# Nanobody design review: 7,8-dihydroneopterin aldolase

The nanobody covers a patch of helices and adjoining loops on 7,8-dihydroneopterin aldolase from Gammaproteobacteria, a surface rich in aspartates and exposed backbone. All structures and binding verdicts here come from computation, and none from experiment.

Target sequence: MDSILIEGLEVDTIIGVHEHERNNRQPVVIDLELSVDITAAAQSDNLGDTVSYGDIARAVTALVEESRYQLVETLAERIATMVLADFDVEGVRVKVAKPAAVPNARTVAVSIERSA

Starting nanobody: QVQLQESGGGLVQAGGSLRLSCAASGNVFGLKIMGWYRQAPGKERELVASILYSGFSDYADSVKGRFTISRDNAKNTVYLQMNSLKPEDTAVYYCAASRKSRGLEGRNPRSNYDYWGQGTQVTVSS

Folding the sequences together gives this model.
């Protein structure tokens, strides 16, 4: 299955269980892989024959900015659910990274995959 | 089949407000995008506002800041709150919906919407 990739969306949000996390925004990094057949768009060169990765990026950014979840697992699930509800894609893989979560790790992330 | 029924149109003075409703009935499962179009006499039908299942929405430049689209998925109903109405807002307003969504940025020209309402007249007097 073909895919569209949106990589490295950095969004400030409230995420985590600790009191300083409840009161201070921190960046998370979102990667999306959208399972979608790109054949029609490639043949027609028409914008209307592909999903809008711009709209997907904006919708995900807004959801994350407005969220106050404790767990990255919850945030990842909500992102996947929204993308499948709003856009005609066959599936989505969502990675939510919390770079500052563990001081001696490059990042900590959850990755999930959901199908329509 | 999905049936769309608009309500809430009428006559209002410039500067006033109206709220349009559009109730979807029939086989309403999976309506991803809903929207409002309008057509003034002698003009083409134009997009006013559109909204995805989650509430992500977009507006024509001419109504941005004055109109608000919202939807209640439990009732399969979309609303258009129209504030600060001007005589140039006079038109028949049509509800539209589709089970497919590729996005809002002009991705769904009116010919791609699957379902349309009968329209409701909005008249704004000076």
């Amino acid at each position: 299955m073909d895919s569209i990739l949106i990589e490295g969306l950095e969004v400030d949000t409230i995420i985590g269980v600790h009191e300083h996390e409840r009161n201070n925004r921190q960046p998370v990094v979102i990667d999306l892989e959208l399972s979608v057949d790109i054949t029609a768009a490639a043949q027609s060169d028409n914008l209307g024959d592909t999903v809008s990765y711009g709209d997907i990026a904006r919708a995900v950014t807004a959801l994350v900015e407005e969220s106050r979840y404790q767990l990255v697992e919850t945030l990842a699930e909500r992102i996947a659910t929204m993308v499948l509800a709003d856009f005609d894609v066959e599936g989505v893989r969502v990675k939510v990274a919390k770079p500052a979560a563990v001081p001696n790790a490059r990042t900590v992330a959850v990755s999930i995959e959901r199908s329509a | 089949q999905v049936q769309l029924q608009e309500s809430g149109g009428g006559l209002v003075q410039a500067g006033g407000s109206l709220r349009l409703s559009c109730a979807a009935s029939g086989n309403v499962f999976g309506l991803k995008i809903m929207g409002w179009y309008r057509q003034a006499p002698g003009k083409e039908r134009e997009l006013v506002a559109s909204i995805l299942y989650s509430g992500f929405s977009d507006y024509a430049d001419s109504v941005k800041g004055r109109f608000t689209i919202s939807r209640d998925n439990a009732k399969n109903t979309v609303y258009l709150q129209m504030n600060s109405l001007k005589p140039e807002d006079t038109a028949v307003y049509y509800c539209a919906a589709s089970r497919k969504s590729r996005g809002l940025e002009g991705r769904n020209p009116r010919s791609n919407y699957d379902y349309w309402g009968q329209g409701t007249q909005v008249t704004v007097s000076s």

Numbering is sequential along each chain and follows no antibody scheme. At the start, the binder's CDR1 and CDR2 meet target Leu84 to Phe87, and CDR2 also lies against the helix bearing target Asp55, Arg58 and Ala59. CDR3 follows target Leu47 to Ser52 and reaches both other regions. Each round is compared with the baseline, the best design up to that point.

## Round 1: S101L+R102I+R107E

Binder Ser101 hydrogen-bonds to the backbone of target Asp86 and Asp88, while binder Arg102 and Arg107 share the target stretch from Leu47 to Ser52. Computed binding goes down sharply, and the variant cannot be placed reliably. Lost hydrogen bonds and a new acid near an acidic surface are plausible causes, but their effects cannot be separated.

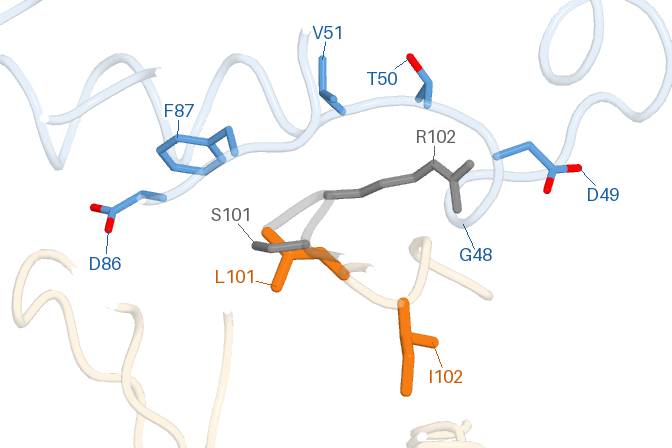
R102I and S101L are overlaid on the earlier pose, with old side chains gray, new ones orange, and target Gly48 to Val51, Asp86 and Phe87 blue. The close-ups each come from a single predicted structure, whose polar contacts are dashed; the discussion ignores those that don't recur across predictions.

## Round 2: Y53V+K100R+R107N

Binder Tyr53 rests on target Ala85 and bonds through its backbone to Asp86. Binder Lys100 grazes target Asp88, and binder Arg107 hydrogen-bonds to target Leu47, Thr50, Val51 and Ser52. The variant is superior by the score and becomes the baseline.

Val53 keeps the backbone bond, Arg100 still only grazes the target, and Asn107 has no persistent partner in this model. These contacts do not explain the gain.

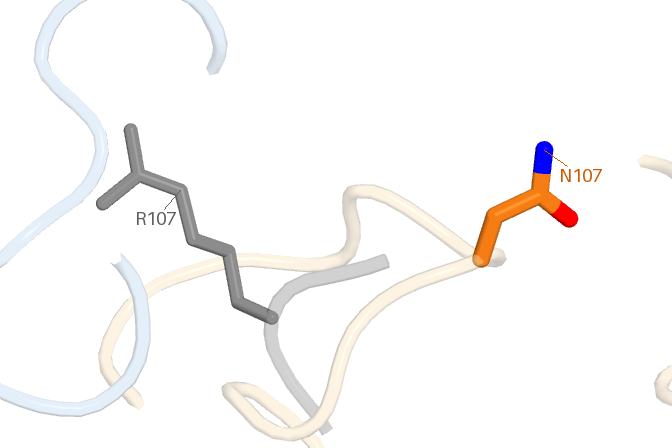
R107N is shown with the old binder overlaid on the new pose and no target residue near enough to draw.

## Round 3: K32R+F56L+N112Q

Binder Lys32 bonds to the backbone of target Leu84 and Phe87 and forms a salt bridge with Asp88. Binder Phe56 lies against target Asp55, Arg58 and Ala59, while binder Asn112 has no lasting contact. Computed binding goes up, and all three substitutions carry forward.

Arg32 keeps the salt bridge, bonds to the backbone of target Leu84 and Ala85, and lies along Ala85 to Asp88. Its broad guanidinium group may suit this mix of carbonyls and acid, although its effect is not isolated. Leu56 covers the same residues as phenylalanine, Gln112 stays free, and binder Asp58 now sits near the like charge of target Asp55.

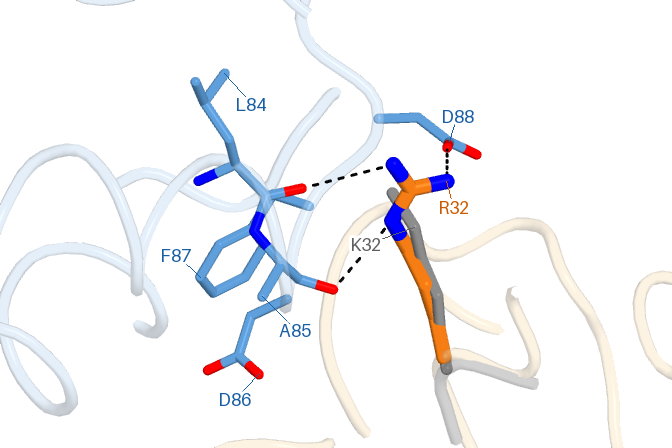
K32R is shown beside target Leu84 to Asp88.

## Round 4: E105R+D114A

Neither Glu105 nor Asp114 of the binder holds a steady target contact in the baseline. The pair proves superior by the score and joins the baseline.

Arg105 and Ala114 also lack partners, but the backbone of binder Ser57 gains a hydrogen bond to target Arg58. Removing two acids and adding a base may complement the acidic patch from a distance, or subtly reposition the loops.

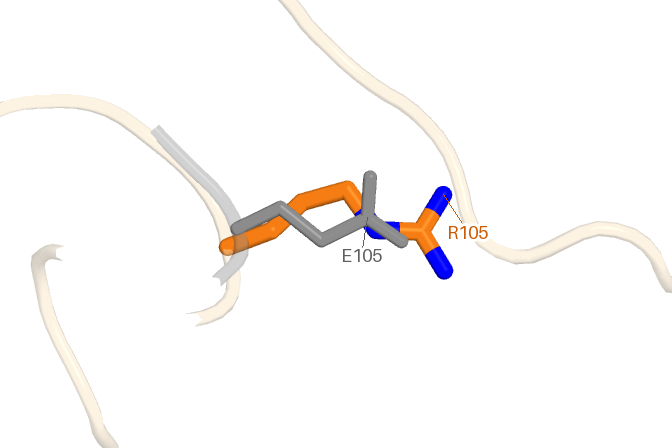
E105R is shown with no target residue within drawing range.

## Round 5: S57T+R99K+N108M

Binder Ser57 bonds through its backbone to target Arg58, whereas binder Arg99 and Asn108 have no stable partners. Computed binding is about level, so the baseline stays.

Thr57 keeps the bond, as expected for a main-chain interaction. Binder Ser101 loses its bond to target Asp86 and binder Asn107 its packing against target Leu47, without evident cost.

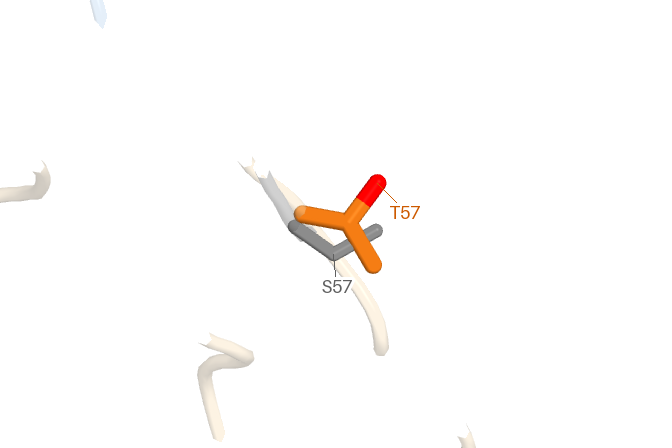
S57T is shown with no target residue close enough to include.

## Round 6: S57G+D58R+G103K

Binder Ser57 and Asp58 both engage target Arg58, the latter through a salt bridge. Binder Gly103 brushes target Ser52, Asp55 and Phe87. This variant is far inferior by the score, with no dependable binding geometry.

The charge reversal probably turns attraction to target Arg58 into repulsion. Gly57 may also loosen CDR2, and Lys103 may lack room.

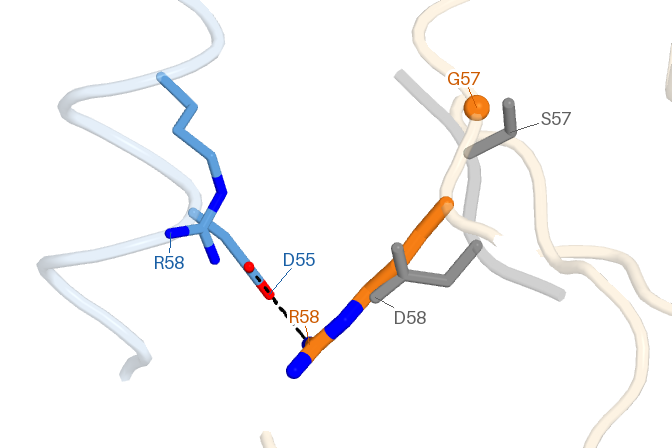
D58R and S57G are shown with target Asp55 and Arg58.

## Round 7: S54N+D58Y+L104E

Binder Ser54 touches target Met82 and hydrogen-bonds to Asp86 through both backbone and side chain. Binder Asp58 pairs with target Arg58, and binder Leu104 meets target Asp55 through packing and a backbone bond. Computed binding goes down steeply, leaving the pose uncertain.

Each substitution is suspect: Asn54 may not fit the serine's site, Tyr58 cannot form the salt bridge, and Glu104 puts one acid beside another.

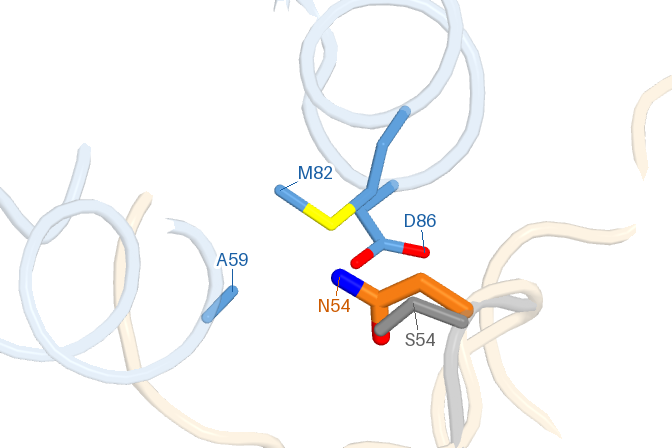
S54N is overlaid on the earlier pose beside target Ala59, Met82 and Asp86.

## Round 8: L52H+N107S+Q112S

Binder Leu52 rests against target Asp86 and Phe87. In the current baseline, binder Asn107 hydrogen-bonds to target Leu47, Thr50 and Ser52, and binder Gln112 to target Gly48. The result is far inferior by the score, and no trustworthy complex emerges.

The serines may be too short to reach those partners, and polar histidine may suit target Phe87 less well than leucine does.

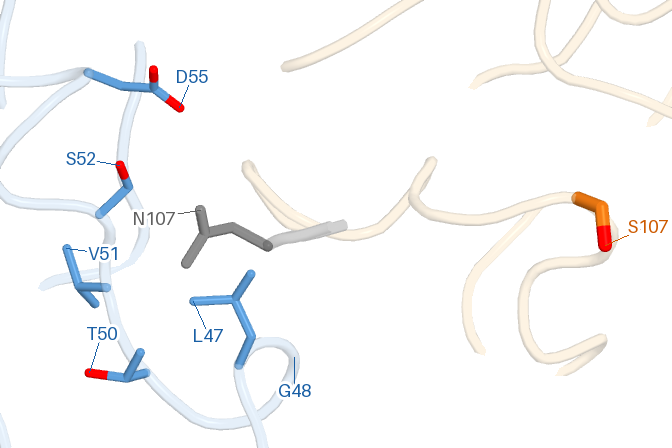
N107S is overlaid on the earlier pose near target Leu47, Gly48, Thr50 to Ser52 and Asp55.

## Round 9: V53H+R102Q+G103H

Binder Val53 contacts target Ala85 and Asp86. Binder Arg102 bonds to the backbone of target Gly48 and Ser52 and lies along the residues between, while neighboring Gly103 skims the surface. Computed binding goes down by a wide margin, and the model finds no convincing placement.

Glutamine probably cannot match arginine's reach, and either histidine could crowd the interface.

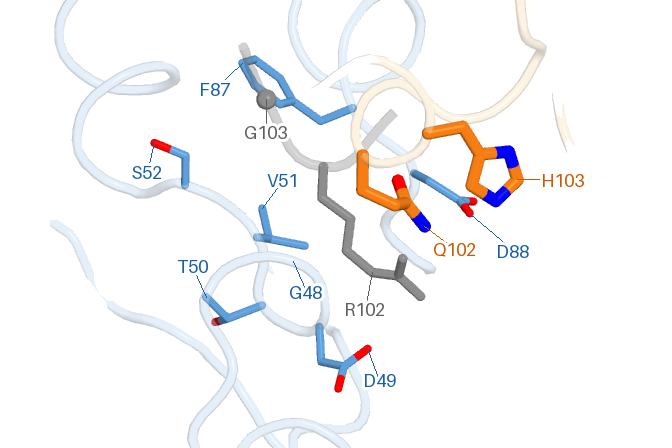
R102Q and G103H are overlaid on the earlier pose with target Gly48 to Ser52, Phe87 and Asp88.

## Round 10: S57T+N108M+R110E

Of these binder residues only Ser57 has a steady contact, its backbone bond to target Arg58. By the score the variant is roughly equal to the baseline, which is retained.

Thr57 preserves that bond, Met108 and Glu110 stay free, and binder Ser101 again loses its bond to target Asp86. Tolerance of Glu110 suggests that net charge alone does not explain round 4.

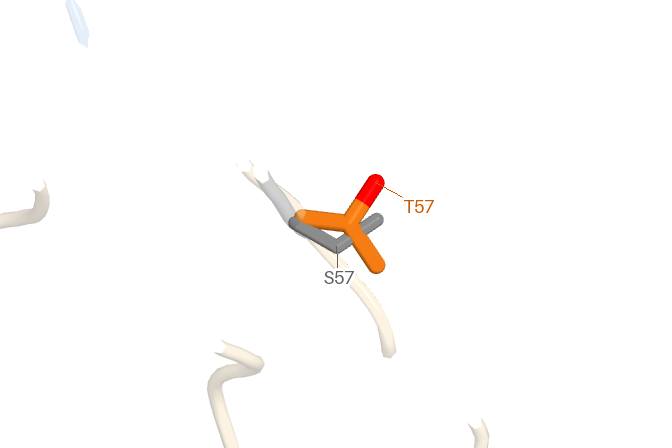
S57T appears with no target residue near enough to draw.

## Round 11: F29S+R99K

Binder Phe29 and Arg99 have no persistent contact with the target. Computed binding is essentially unchanged, and neither substitution is kept.

Ser29 and Lys99 are likewise unengaged, which probably explains the tolerance. Binder Arg32 loses its packing against target Asp86 with no clear penalty.

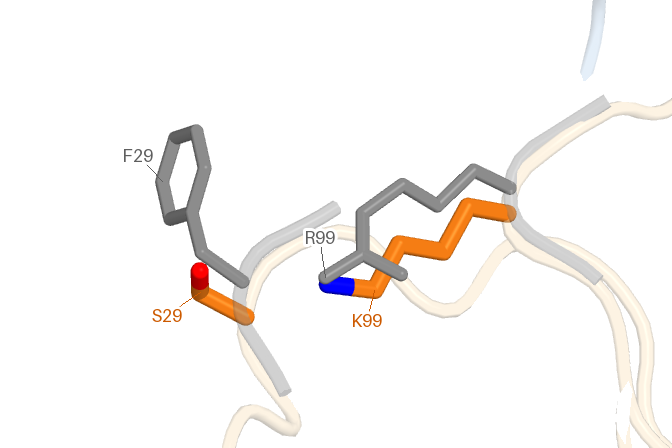
R99K and F29S appear with no target residue within drawing range.

## Round 12: L52D+G103L+G106S

Binder Leu52 sits against target Asp86 and Phe87. Binder Gly103 lightly meets target Ser52, Asp55 and Phe87, as binder Gly106 does target Leu47 and Gly48. The score rates this variant far inferior, and its pose is unresolved.

Asp52 likely gives up hydrophobic packing while repelling target Asp86. Replacing the glycines may also distort CDR3.

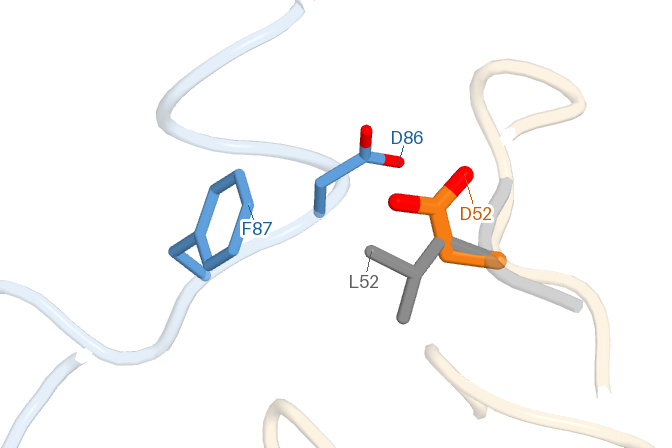
L52D is overlaid on the earlier pose beside target Asp86 and Phe87.

## Round 13: S54N+L56I

Binder Ser54 bonds to target Asp86 beside Met82, and binder Leu56 covers target Asp55, Arg58 and Ala59. Computed binding goes down heavily, with no reliable pose to inspect.

S54N also features in the loss of round 7, which points to a tight site favoring serine. It is never tried alone, however, and β-branched isoleucine may fit the helix poorly.

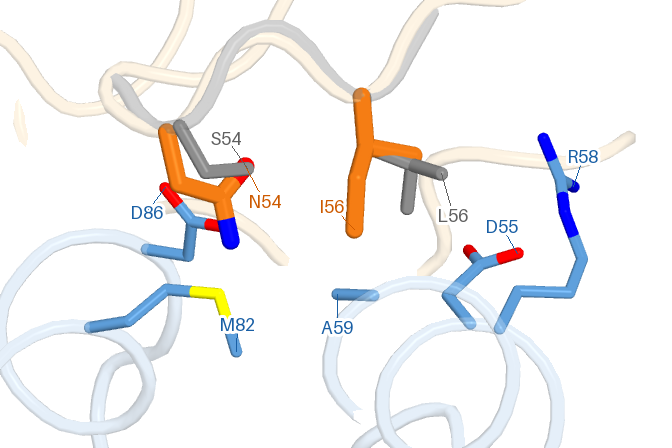
S54N and L56I are overlaid on the earlier pose with target Asp55, Arg58, Ala59, Met82 and Asp86.

## Round 14: R102Y+L104N+Q112L

Binder Arg102 spans target Gly48 to Ser52, binder Leu104 meets target Asp55, and binder Gln112 bonds to the backbone of target Gly48. The combination is far inferior by the score and cannot be positioned with confidence.

Tyr102 and Leu112 may both forfeit hydrogen bonds to target Gly48, while Asn104 offers less nonpolar surface.

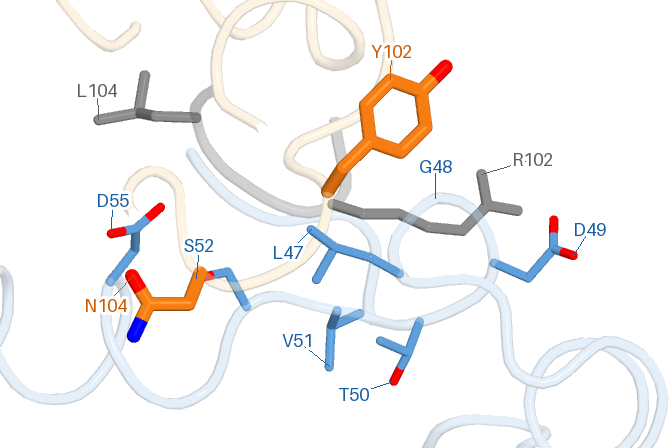
R102Y and L104N are shown with target Leu47 to Ser52 and Asp55.

## Round 15: S101T+R102Y+L104V

Binder Ser101 bonds to target Asp86 and Asp88, binder Arg102 follows target Gly48 to Ser52, and binder Leu104 rests on target Asp55. Computed binding goes down greatly, and the pose shifts.

Thr101 keeps the bond to target Asp86 and touches Phe87, but loses Asp88. Tyr102 touches only target Ser52, and Val104 spreads over target Asp55, Arg58 and Ala59. Binder Arg100 and Gly103 gain contacts, while binder Arg32, Leu52 and Leu56 each lose some packing. The new contacts apparently cannot replace the long arginine's grip and the original alignment.

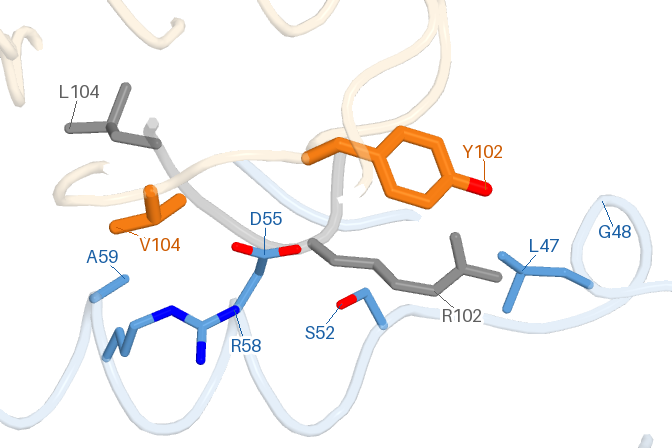
R102Y and L104V are shown with the old binder overlaid on the new pose, near target Leu47, Gly48, Ser52, Asp55, Arg58 and Ala59.

## Round 16: R32T+D58E+G106Y

Binder Arg32 runs along target Leu84 to Asp88, binder Asp58 pairs with target Arg58, and binder Gly106 grazes target Leu47 and Gly48. The variant comes out far inferior by the score.

Thr32 only touches target Asp86. Glu58 keeps its salt bridge but approaches the like charge of target Asp55. Tyr106 rests on target Leu47, while binder Asn107 loses that packing and binder Ser57 its backbone bond. Losing the hydrogen bonds and salt bridge of Arg32 is a likely contributor, though not an isolated one.

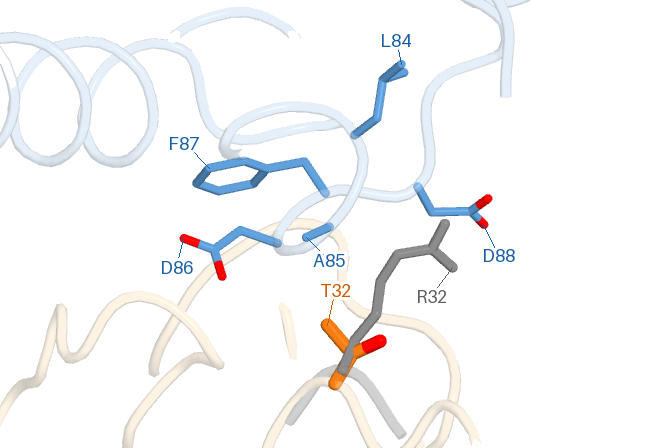
R32T is shown beside target Leu84 to Asp88.

## Final design: K32R+Y53V+F56L+K100R+E105R+R107N+N112Q+D114A

The best design combines rounds 2, 3 and 4. It is far superior to the start by the score, and its interface is predicted with confidence.

Final sequence: QVQLQESGGGLVQAGGSLRLSCAASGNVFGLRIMGWYRQAPGKERELVASILVSGLSDYADSVKGRFTISRDNAKNTVYLQMNSLKPEDTAVYYCAASRRSRGLRGNNPRSQYAYWGQGTQVTVSS

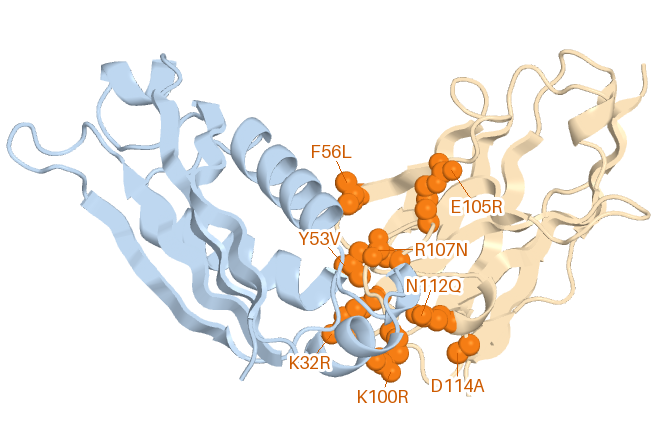
The final complex has the target in pale blue, the binder in pale orange, and side chains that differ from the start as orange spheres.

## What this target wants from a binder

Because substitutions come in groups, preferences at single positions are inferences. Around target Met82 to Asp88, the predictions favor binder Arg32 for backbone bonds and a salt bridge, hydrophobic Leu52, and small hydroxyl side chains at 54 and 101. Binder Arg100 also pairs with target Asp88 in the final model.

On the helix bearing target Asp55 and Arg58, they favor leucines at binder 56 and 104 and a short acid at binder 58. Along target Leu47 to Ser52, they favor hydrogen-bond donors that reach the backbone: binder Arg102, Asn107 and Gln112.

Binder positions 29, 99, 108 and 110 tolerate the substitutions tried, and 57 accepts threonine. The predictions argue against replacing binder Arg32 or Arg102, enlarging Ser54, Gly103 or Gly106, removing the acid at 58, or placing acids at binder 52, 104 or 107.